# Refining a Two-Helix Binder Against a DUF2059 Protein, One Candidate at a Time

The target is a DUF2059 domain-containing protein from *Brevundimonas*, and the binder is a minibinder of 81 residues.

Target sequence: MIRYLAGLVMALVLAGPAFAQGAPADDYAQREVLARQVVELIDPGEAIEAVLMSMPEVIAAESRGMSASERAMFKSVMMTSFNEAMPAFMGRVLEAMVPLYAETFTVAELEAMLVFYGTPEGRSIMKKSVTLGVDAQRISMELLPGFMEDMAVSVCRQLDCDPAEFLEDAL
Starting binder sequence: MRRRRRRRGGRGRRRRRRRRARRFLRTLARVAIRQIERAIEYIKENEVDPLTAQVVLSALIAGYEAMYKLAVKVFEKLLEE

Modelled complex:
């Protein structure tokens, strides 16, 4: 929903003045060629395989409430239905990304992506930005107790309660 | 003893099926969460690029959501006996 609405808003903003003056020549074929080259930089197979290979270990850890026979059936269902279907699903997602990128980006933007992501520096910056995002989420979780304290003080001021009572249980 | 088992069988079997269904769905949700966490850990540890990370995470999240919804529908059907 949000991606769809955000894309719609951007398209409306970009299309307004240009649409009133007539549409530029369609360069979709060029965008599709460039988009395919960008999508070829996406290589999810190794990561997906590693996650799927961890499934038996995860099942063992998370199925402690099951009998041995229930666990064996659960594992069989997951391994033969989910894990076997995921590679073909991933391939279909990648193929669908090509027209999505061609529809989303201009020729100039696709060329800029290929230049940036194709350099060692570009790849390094992109990898570090993912790590920063993961670390930022961890920092947010580490700061949650302070957020909870601020909320409890504010709530209890309005509801006439003792915020300390709720912060002890939250920890 | 044997006669009591026969008379309780239908109600007891229905309760066991409901408990098994709940355990299955709970376990599926826990496995899905852990697998997403494992994917995030892999992405960080192996410095997976964000274009690839986006595809990996979105596909896994969508896949587990679909699997959970399917399991719910299957169990709803099986419990309608």
């Amino acid at each position: 929903m949000i991606r769809y609405l955000a894309g719609l808003v951007m398209a409306l903003v970009l299309a307004g003045p240009a649409f009133a003056q007539g549409a530029p020549a369609d360069d979709y074929a060029q965008r599709e060629v460039l988009a395919r080259q960008v999508v070829e930089l996406i290589d999810p197979g190794e990561a997906i395989e590693a996650v799927l290979m961890s499934m038996p270990e995860v099942i063992a850890a998370e199925s402690r409430g099951m009998s041995a026979s229930e666990r064996a059936m659960f594992k069989s269902v997951m391994m033969t239905s989910f894990n076997e279907a995921m590679p073909a699903f991933m391939g279909r997602v990648l193929e669908a990304m090509v027209p999505l990128y061609a529809e989303t980006f201009t020729v100039a933007e696709l060329e800029a992506m290929l230049v940036f992501y194709g350099t060692p520096e570009g790849r390094s910056i992109m990898k570090k930005s993912v790590t920063l995002g993961v670390d930022a989420q961890r920092i947010s979780m580490e700061l949650l107790p302070g957020f909870m304290e601020d909320m409890a003080v504010s709530v209890c001021r309005q509801l006439d309660c003792d915020p300390a009572e709720f912060l002890e249980d939250a920890l | 003893m044997r006669r009591r088992r026969r008379r309780r069988g239908g109600r007891g079997r229905r309760r066991r099926r409901r408990r098994r269904a709940r355990r299955f769905l709970r376990t599926l949700a826990r496995v899905a969460i852990r697998q997403i966490e494992r994917a995030i850990e892999y992405i960080k540890e192996n410095e997976v690029d964000p274009l690839t990370a986006q595809v990996v995470l979105s596909a896994l999240i969508a896949g587990y959501e679909a699997m959970y919804k399917l399991a719910v529908k299957v169990f709803e059907k099986l419990l309608e006996e």

The site poses a mixed chemical problem. Most of it is a greasy surface built from target helices, rich in valine, leucine, methionine and phenylalanine. Acidic residues interrupt it, notably target Glu57, Glu62 and Glu70. The binder answers with two helices: helix 1 combines arginines with apolar side chains, while helix 2 is mostly apolar. Each candidate below changes one or more binder residues in the current lead, which at first is the starting design. The structures and the binding outcomes alike are computed, drawn from a model's own assessment of the interface; none of this was measured.

## 1. Arg23Lys

Binding of the binder after Arg23Lys is predicted to be about on par with that of the current lead, which stays unchanged. Position 23 lies on helix 1, where arginine forms a salt bridge with target Glu70. Lysine keeps that salt bridge and also touches target Met66. Both side chains are positively charged, so it is no surprise that the pairing survives.

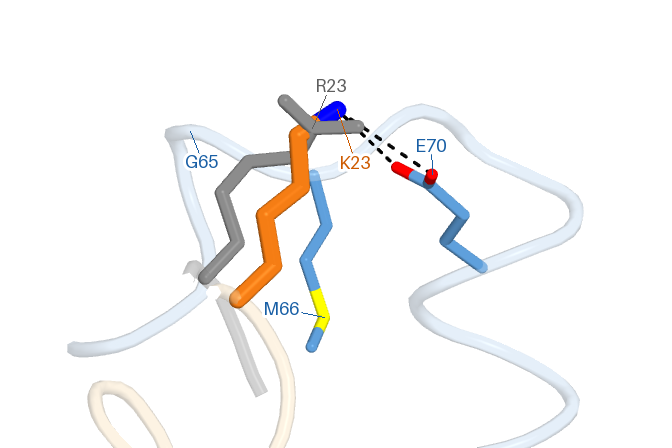
Arg23Lys near target Gly65, Met66 and Glu70, with the old side chain in gray, the new one in orange and the target's residues in blue. Each close-up shows one of several predicted models, with close polar atoms joined by dashes; the description keeps to bonds found in a majority of the models.

## 2. Arg30Gln, Arg34Ile, Ile40Val and Glu47Val

Versus the current lead, the candidate combining Arg30Gln, Arg34Ile, Ile40Val and Glu47Val is predicted to bind worse, so it is set aside. On helix 1, Arg30 and Arg34 both contact target Glu62, and Arg34 forms a salt bridge with it. Gln30 hardly reaches Glu62, and Ile34 keeps contact but loses the salt bridge. Val40 no longer holds target Val134, while Val47, in the loop, still meets target Lys127. Removing positive charge beside an acid probably hurts, though four replacements arrive together and none can be blamed alone.

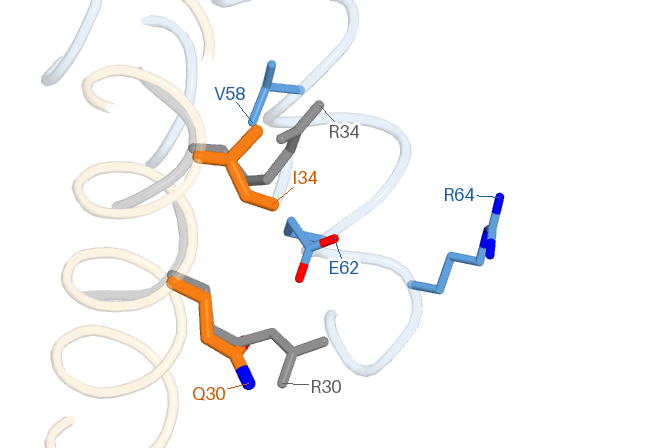
Arg34Ile and Arg30Gln near target Val58 and Glu62.

## 3. Arg23Lys, Val48Ile, Thr52Tyr and Gly63Phe

With Arg23Lys, Val48Ile, Thr52Tyr and Gly63Phe in place, the binder is predicted to bind the target far less readily, and the current lead stands. In the lead, the Thr52 side chain on helix 2 hydrogen-bonds to the backbone of target Asp43 and also touches target Pro44. Val48 and Gly63 make only marginal contact. In the candidate, none of the four new residues has a reliable modelled position, so the contacts cannot explain the drop. Arg23Lys alone changed little, which leaves the other three, two of them much bulkier than before, as the likelier sources.

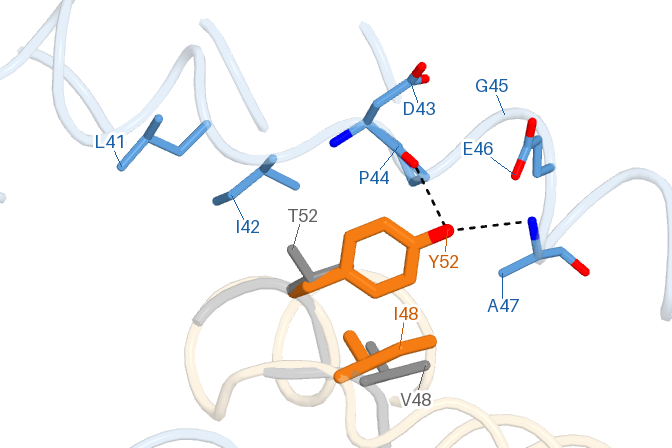
Thr52Tyr and Val48Ile near target Ile42, Asp43, Pro44 and Ala47.

## 4. Arg23Glu

Binding of the binder after Arg23Glu is predicted to be about on par with that of the current lead, which is kept. This replacement reverses the charge at position 23. The salt bridge with target Glu70 disappears, and Glu23 rests against target Gly65 and Met66 instead. Elsewhere, the binder's Arg30 gains a hydrogen bond to the backbone of target Glu62. Since arginine, lysine and glutamate all score alike here, the Glu70 salt bridge seems to add little to the prediction.

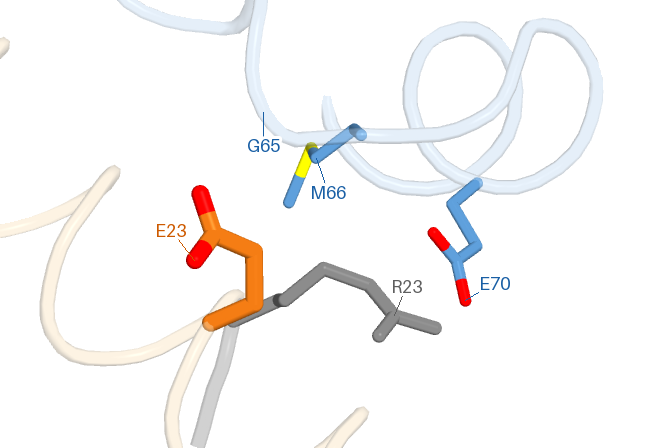
Arg23Glu near target Gly65, Met66 and Glu70.

## 5. Pro50Leu

Versus the current lead, Pro50Leu is predicted to bind better, and it becomes the new lead. Position 50 is at the start of helix 2, where proline touches target Met126 and Val130. Leucine keeps both contacts and adds a hydrogen bond between its own backbone and that of Met126. Proline's backbone is less able to form hydrogen bonds, which may be why the new one matters. Nearby, the binder's Ile43 now reaches target Val130, and its Leu51 reaches Met126.

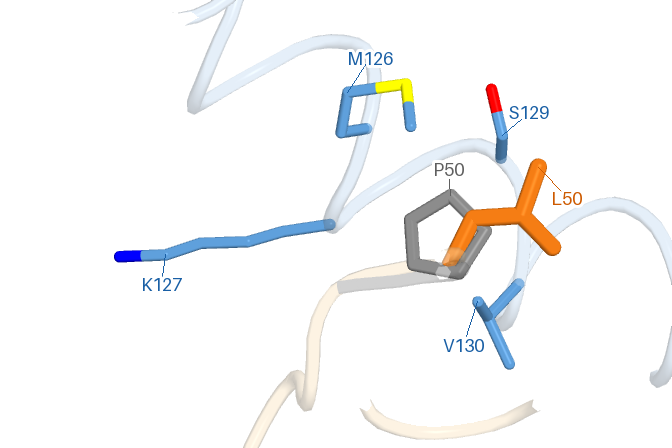
Pro50Leu near target Met126, Lys127, Ser129 and Val130.

## 6. Thr27Ser

With Thr27Ser, the binder is predicted to bind the target less readily, and the replacement is dropped. Thr27, on helix 1, touches target Ser63, Met66 and Phe74. Serine keeps only Phe74, although its side chain gains a hydrogen bond to the backbone of target Glu62. The binder's Leu28 also loses Phe74, and its Lys44 loses a salt bridge with target Asp135. Serine is smaller and less greasy than threonine, and the new hydrogen bond apparently does not make up for that.

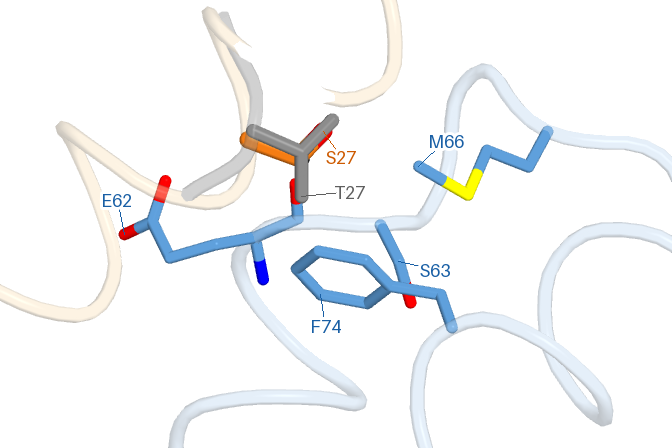
Thr27Ser near target Glu62, Ser63, Met66 and Phe74.

## 7. Lys44Gln, Leu51Trp, Ala59Met and Tyr64Ser

Binding of the binder after Lys44Gln, Leu51Trp, Ala59Met and Tyr64Ser is predicted to be worse than that of the current lead, which remains. Two of the new side chains gain contacts: Trp51 adds target Met113, and Met59 sits firmly against target Ile48, Phe89, Met90 and Val93. The other two lose them. Gln44 gives up target Thr131 and the Asp135 salt bridge, and Ser64 retains only a trace of the contact Tyr64 made with target Met55, Met78 and Phe82. Losing a large aromatic ring from a greasy patch is a plausible cost, but the replacements are not separated.

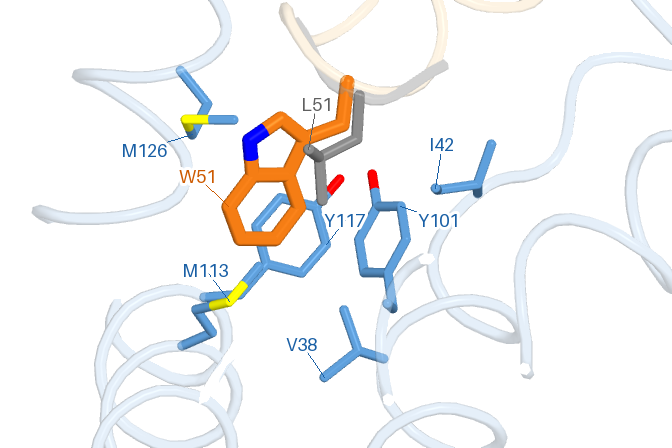
Leu51Trp near target Ile42, Met113, Tyr117 and Met126.

## 8. Val31Leu, Arg38Tyr, Gln54Lys and Met67Ile

Versus the current lead, the candidate with Val31Leu, Arg38Tyr, Gln54Lys and Met67Ile is predicted to bind about equally well, so the lead does not change. On helix 1, Leu31 gives up target Glu62 but gains Met55 and Met78. Tyr38 loses Arg38's salt bridge with target Glu57 and meets target Val51 and Ser54 instead. Ile67 repeats the contacts of Met67, and position 54 has no lasting contact either way. The added apolar contacts may offset the lost charge pair.

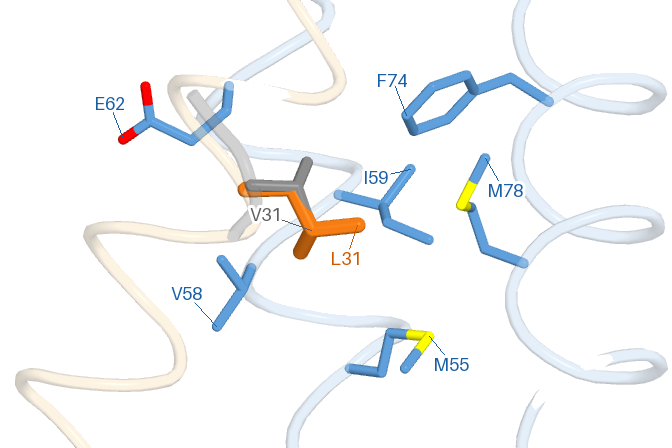
Val31Leu near target Met55, Val58, Glu62, Phe74 and Met78.

## 9. Leu51Met

With Leu51Met, the binder is predicted to bind the target about as before, and the current lead is retained. Leu51, on helix 2, touches target Ile42, Tyr117 and Met126. Methionine keeps the first two and exchanges Met126 for target Val38. Both side chains are apolar and similar in size, which probably explains the even result.

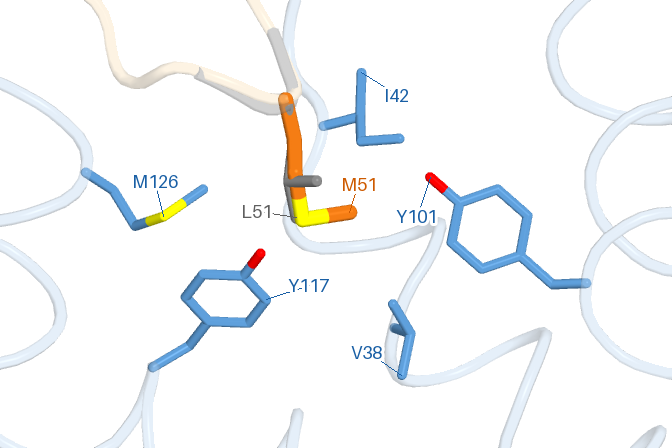
Leu51Met near target Val38, Ile42, Tyr117 and Met126.

## 10. Thr27Gly

Binding of the binder after Thr27Gly is predicted to be worse than that of the current lead, so threonine stays. Glycine has no side chain to offer, and only faint contact remains with target Met66 and Phe74. The binder's Leu28 loses Phe74 as well. Some neighbors gain contacts, including Val31 with target Met78, but these do not appear to compensate for the space left empty.

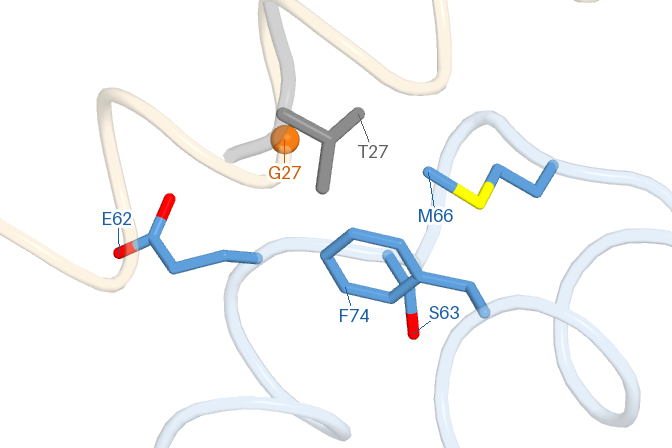
Thr27Gly near target Glu62, Ser63, Met66 and Phe74.

## 11. Leu50Pro, Leu51Thr, Ala59Pro and Tyr64Phe

Versus the current lead, the candidate with Leu50Pro, Leu51Thr, Ala59Pro and Tyr64Phe is predicted to bind far worse, and it is rejected. The lead's backbone hydrogen bond from Leu50 to target Met126, and the apolar contacts of Leu51 and Tyr64, have no dependable counterpart, because the model does not place the new residues reliably. Proline tends to disrupt helices, so Ala59Pro, within helix 2, is a reasonable suspect, though an unproven one.

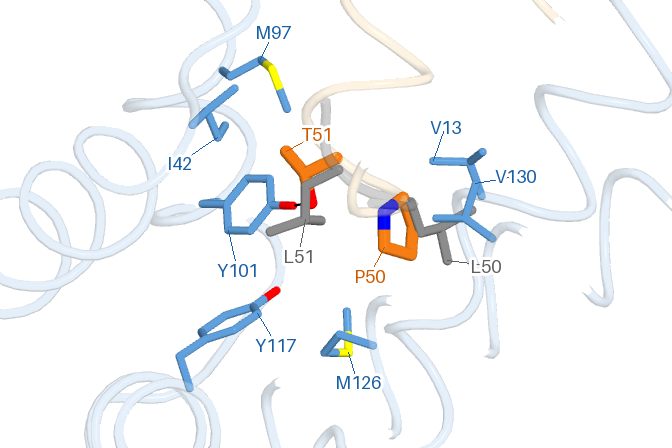
Leu51Thr and Leu50Pro near target Ile42, Tyr117, Met126 and Val130.

## 12. Tyr42Leu

With Tyr42Leu, the binder is predicted to bind the target about as before, and the current lead carries on. Tyr42, on helix 1, touches target Ala47 and Ala50; leucine touches Ala50 and Val51. The binder's Arg38 loses its salt bridge with target Glu57, yet the prediction barely moves. Either apolar contact seems to serve against these small target residues.

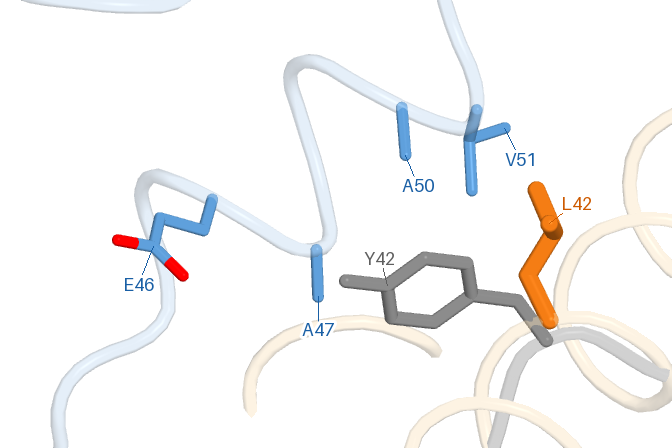
Tyr42Leu near target Ala47, Ala50 and Val51.

## 13. Gln35Trp

Binding of the binder after Gln35Trp is predicted to be far worse than that of the current lead, which is kept. The Gln35 side chain, on helix 1, hydrogen-bonds to the backbone of target Val51 and to target Ser54. Tryptophan keeps the first bond, loses the second, and adds contacts with target Leu52 and Phe82. The contact list alone does not account for so large a drop; tryptophan's bulk may be a poor fit here.

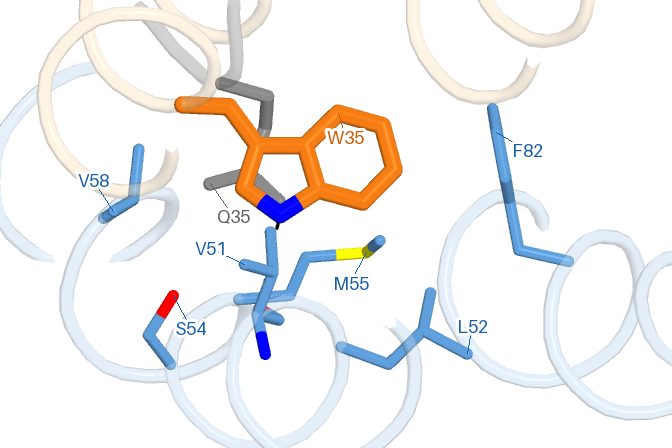
Gln35Trp near target Val51, Leu52, Ser54, Met55 and Phe82.

## 14. Gln35Met, Leu50Lys, Ala59Gly and Tyr64Phe

Versus the current lead, the candidate combining Gln35Met, Leu50Lys, Ala59Gly and Tyr64Phe is predicted to bind better, and all four replacements enter the new lead. Met35 gives up both of glutamine's hydrogen bonds but touches target Val51, Leu52, Met55 and Val58. Lys50 keeps the backbone hydrogen bond with target Met126 and adds contact with Ser129. Phe64 holds the same three target residues as Tyr64, and Gly59 remains peripheral. An apolar side chain at 35 suits its greasy surroundings, but the gain belongs to the set.

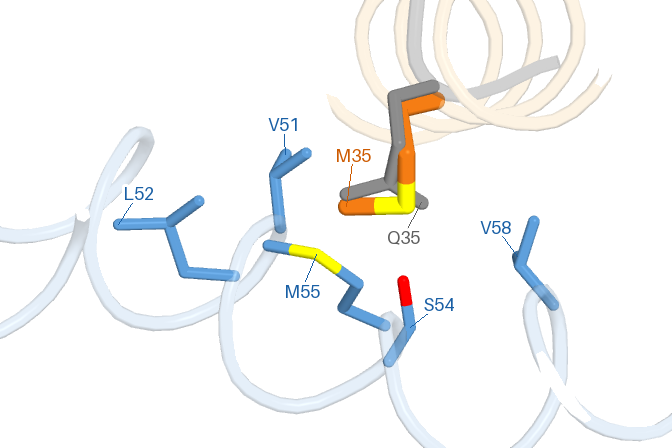
Gln35Met near target Val51, Leu52, Ser54, Met55 and Val58.

## 15. Arg30Lys, Arg38Lys, Glu47Trp and Met67Leu

With Arg30Lys, Arg38Lys, Glu47Trp and Met67Leu, the binder is predicted to bind the target far less readily, and the current lead holds. In that lead, Arg30 touches target Glu62, Arg38 pairs with target Glu57, Glu47 meets target Lys127, and Met67 meets target Met78 and Phe82. None of the replacements is placed reliably. Two of them preserve charge and one stays apolar, so the size of the drop remains unexplained.

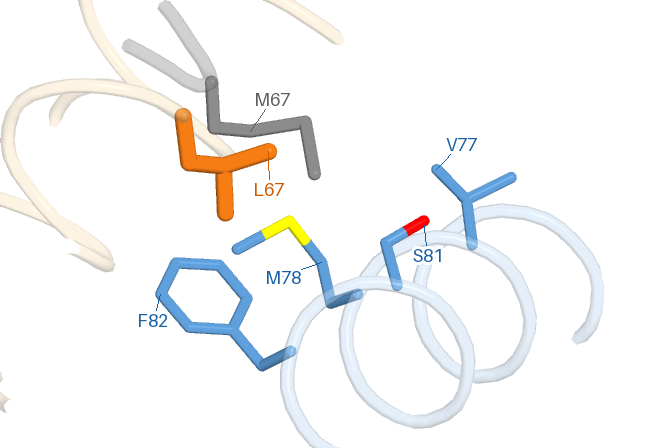
Met67Leu near target Val77, Met78 and Phe82, with the variant laid onto the earlier design's pose.

## 16. Arg38Gln, Tyr42Asp, Leu60Ile and Phe64Pro

Binding of the binder after Arg38Gln, Tyr42Asp, Leu60Ile and Phe64Pro is predicted to be far worse than that of the current lead, which is unchanged. The lead's Tyr42 touches target Ala47, Ala50 and Val51, and its Phe64 touches target Met55, Met78 and Phe82. The new residues have no trustworthy positions. A charged aspartate on an apolar patch and a proline within helix 2 are both plausible causes, but they cannot be told apart.

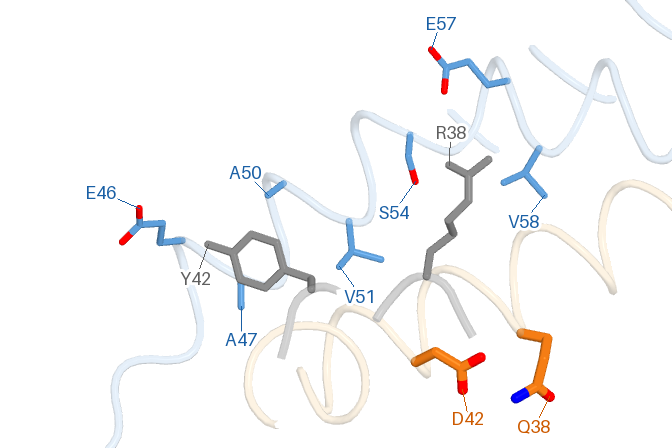
Tyr42Asp and Arg38Gln near target Ala47, Ala50, Val51 and Glu57, with the variant laid onto the earlier design's pose.

## 17. Thr27Ile, Lys44Glu, Lys50Pro and Leu51Ile

Versus the current lead, the candidate with Thr27Ile, Lys44Glu, Lys50Pro and Leu51Ile is predicted to bind worse, and it is not adopted. Ile27 keeps all of threonine's contacts. Glu44, however, loses target Thr131 and Val134, Pro50 loses the backbone hydrogen bond with target Met126, and Ile51 retains only target Ile42. The lost backbone bond is a likely contributor, though not an isolated one.

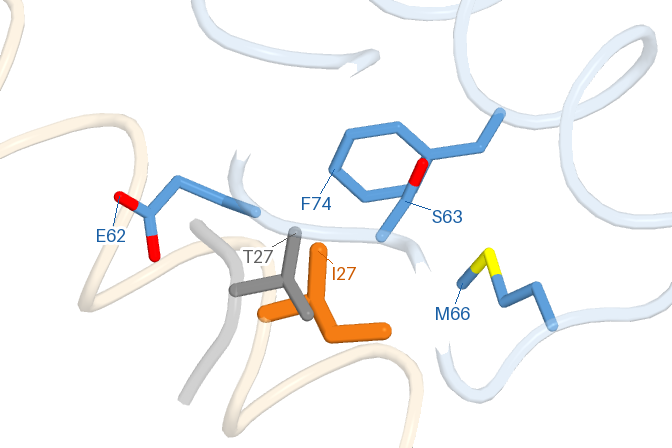
Thr27Ile near target Glu62, Ser63, Met66 and Phe74.

## The best design and what this target wants

The best design overall is the lead from candidate 14, predicted to bind far better than the start. It differs by Gln35Met, Pro50Lys, Ala59Gly and Tyr64Phe.

Final binder sequence: MRRRRRRRGGRGRRRRRRRRARRFLRTLARVAIRMIERAIEYIKENEVDKLTAQVVLSGLIAGFEAMYKLAVKVFEKLLEE

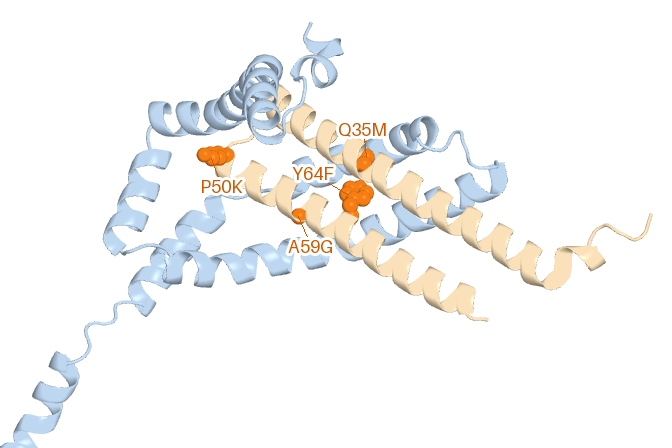
The whole final complex, with the target in pale blue, the binder in pale orange, and the side chains that differ from the start as orange spheres.

The predictions favor a binder that covers the greasy surface with well-sized side chains. At 27, threonine is the best choice tried: serine and glycine each weaken predicted binding, and isoleucine appears only in a weaker set. At 35, methionine belongs to the best set, while tryptophan alone is strongly disfavored. At 51, leucine and methionine serve equally. At 64, an aromatic side chain looks preferable, since serine and proline appear only in losing sets.

Position 50 favors a residue that can form the backbone hydrogen bond with target Met126. Leucine improves on proline there, and lysine keeps the bond.

Charge calls for more caution. Arginines at 30 and 34 suit target Glu62, but the evidence against replacing them comes from mixed sets. Position 23 tolerates either charge, and the salt bridge from 38 to target Glu57 looks dispensable. Best avoided, on these predictions, are proline within helix 2, oversized side chains where space seems tight, and a charged aspartate at 42, though only the tryptophan at 35 was tested alone.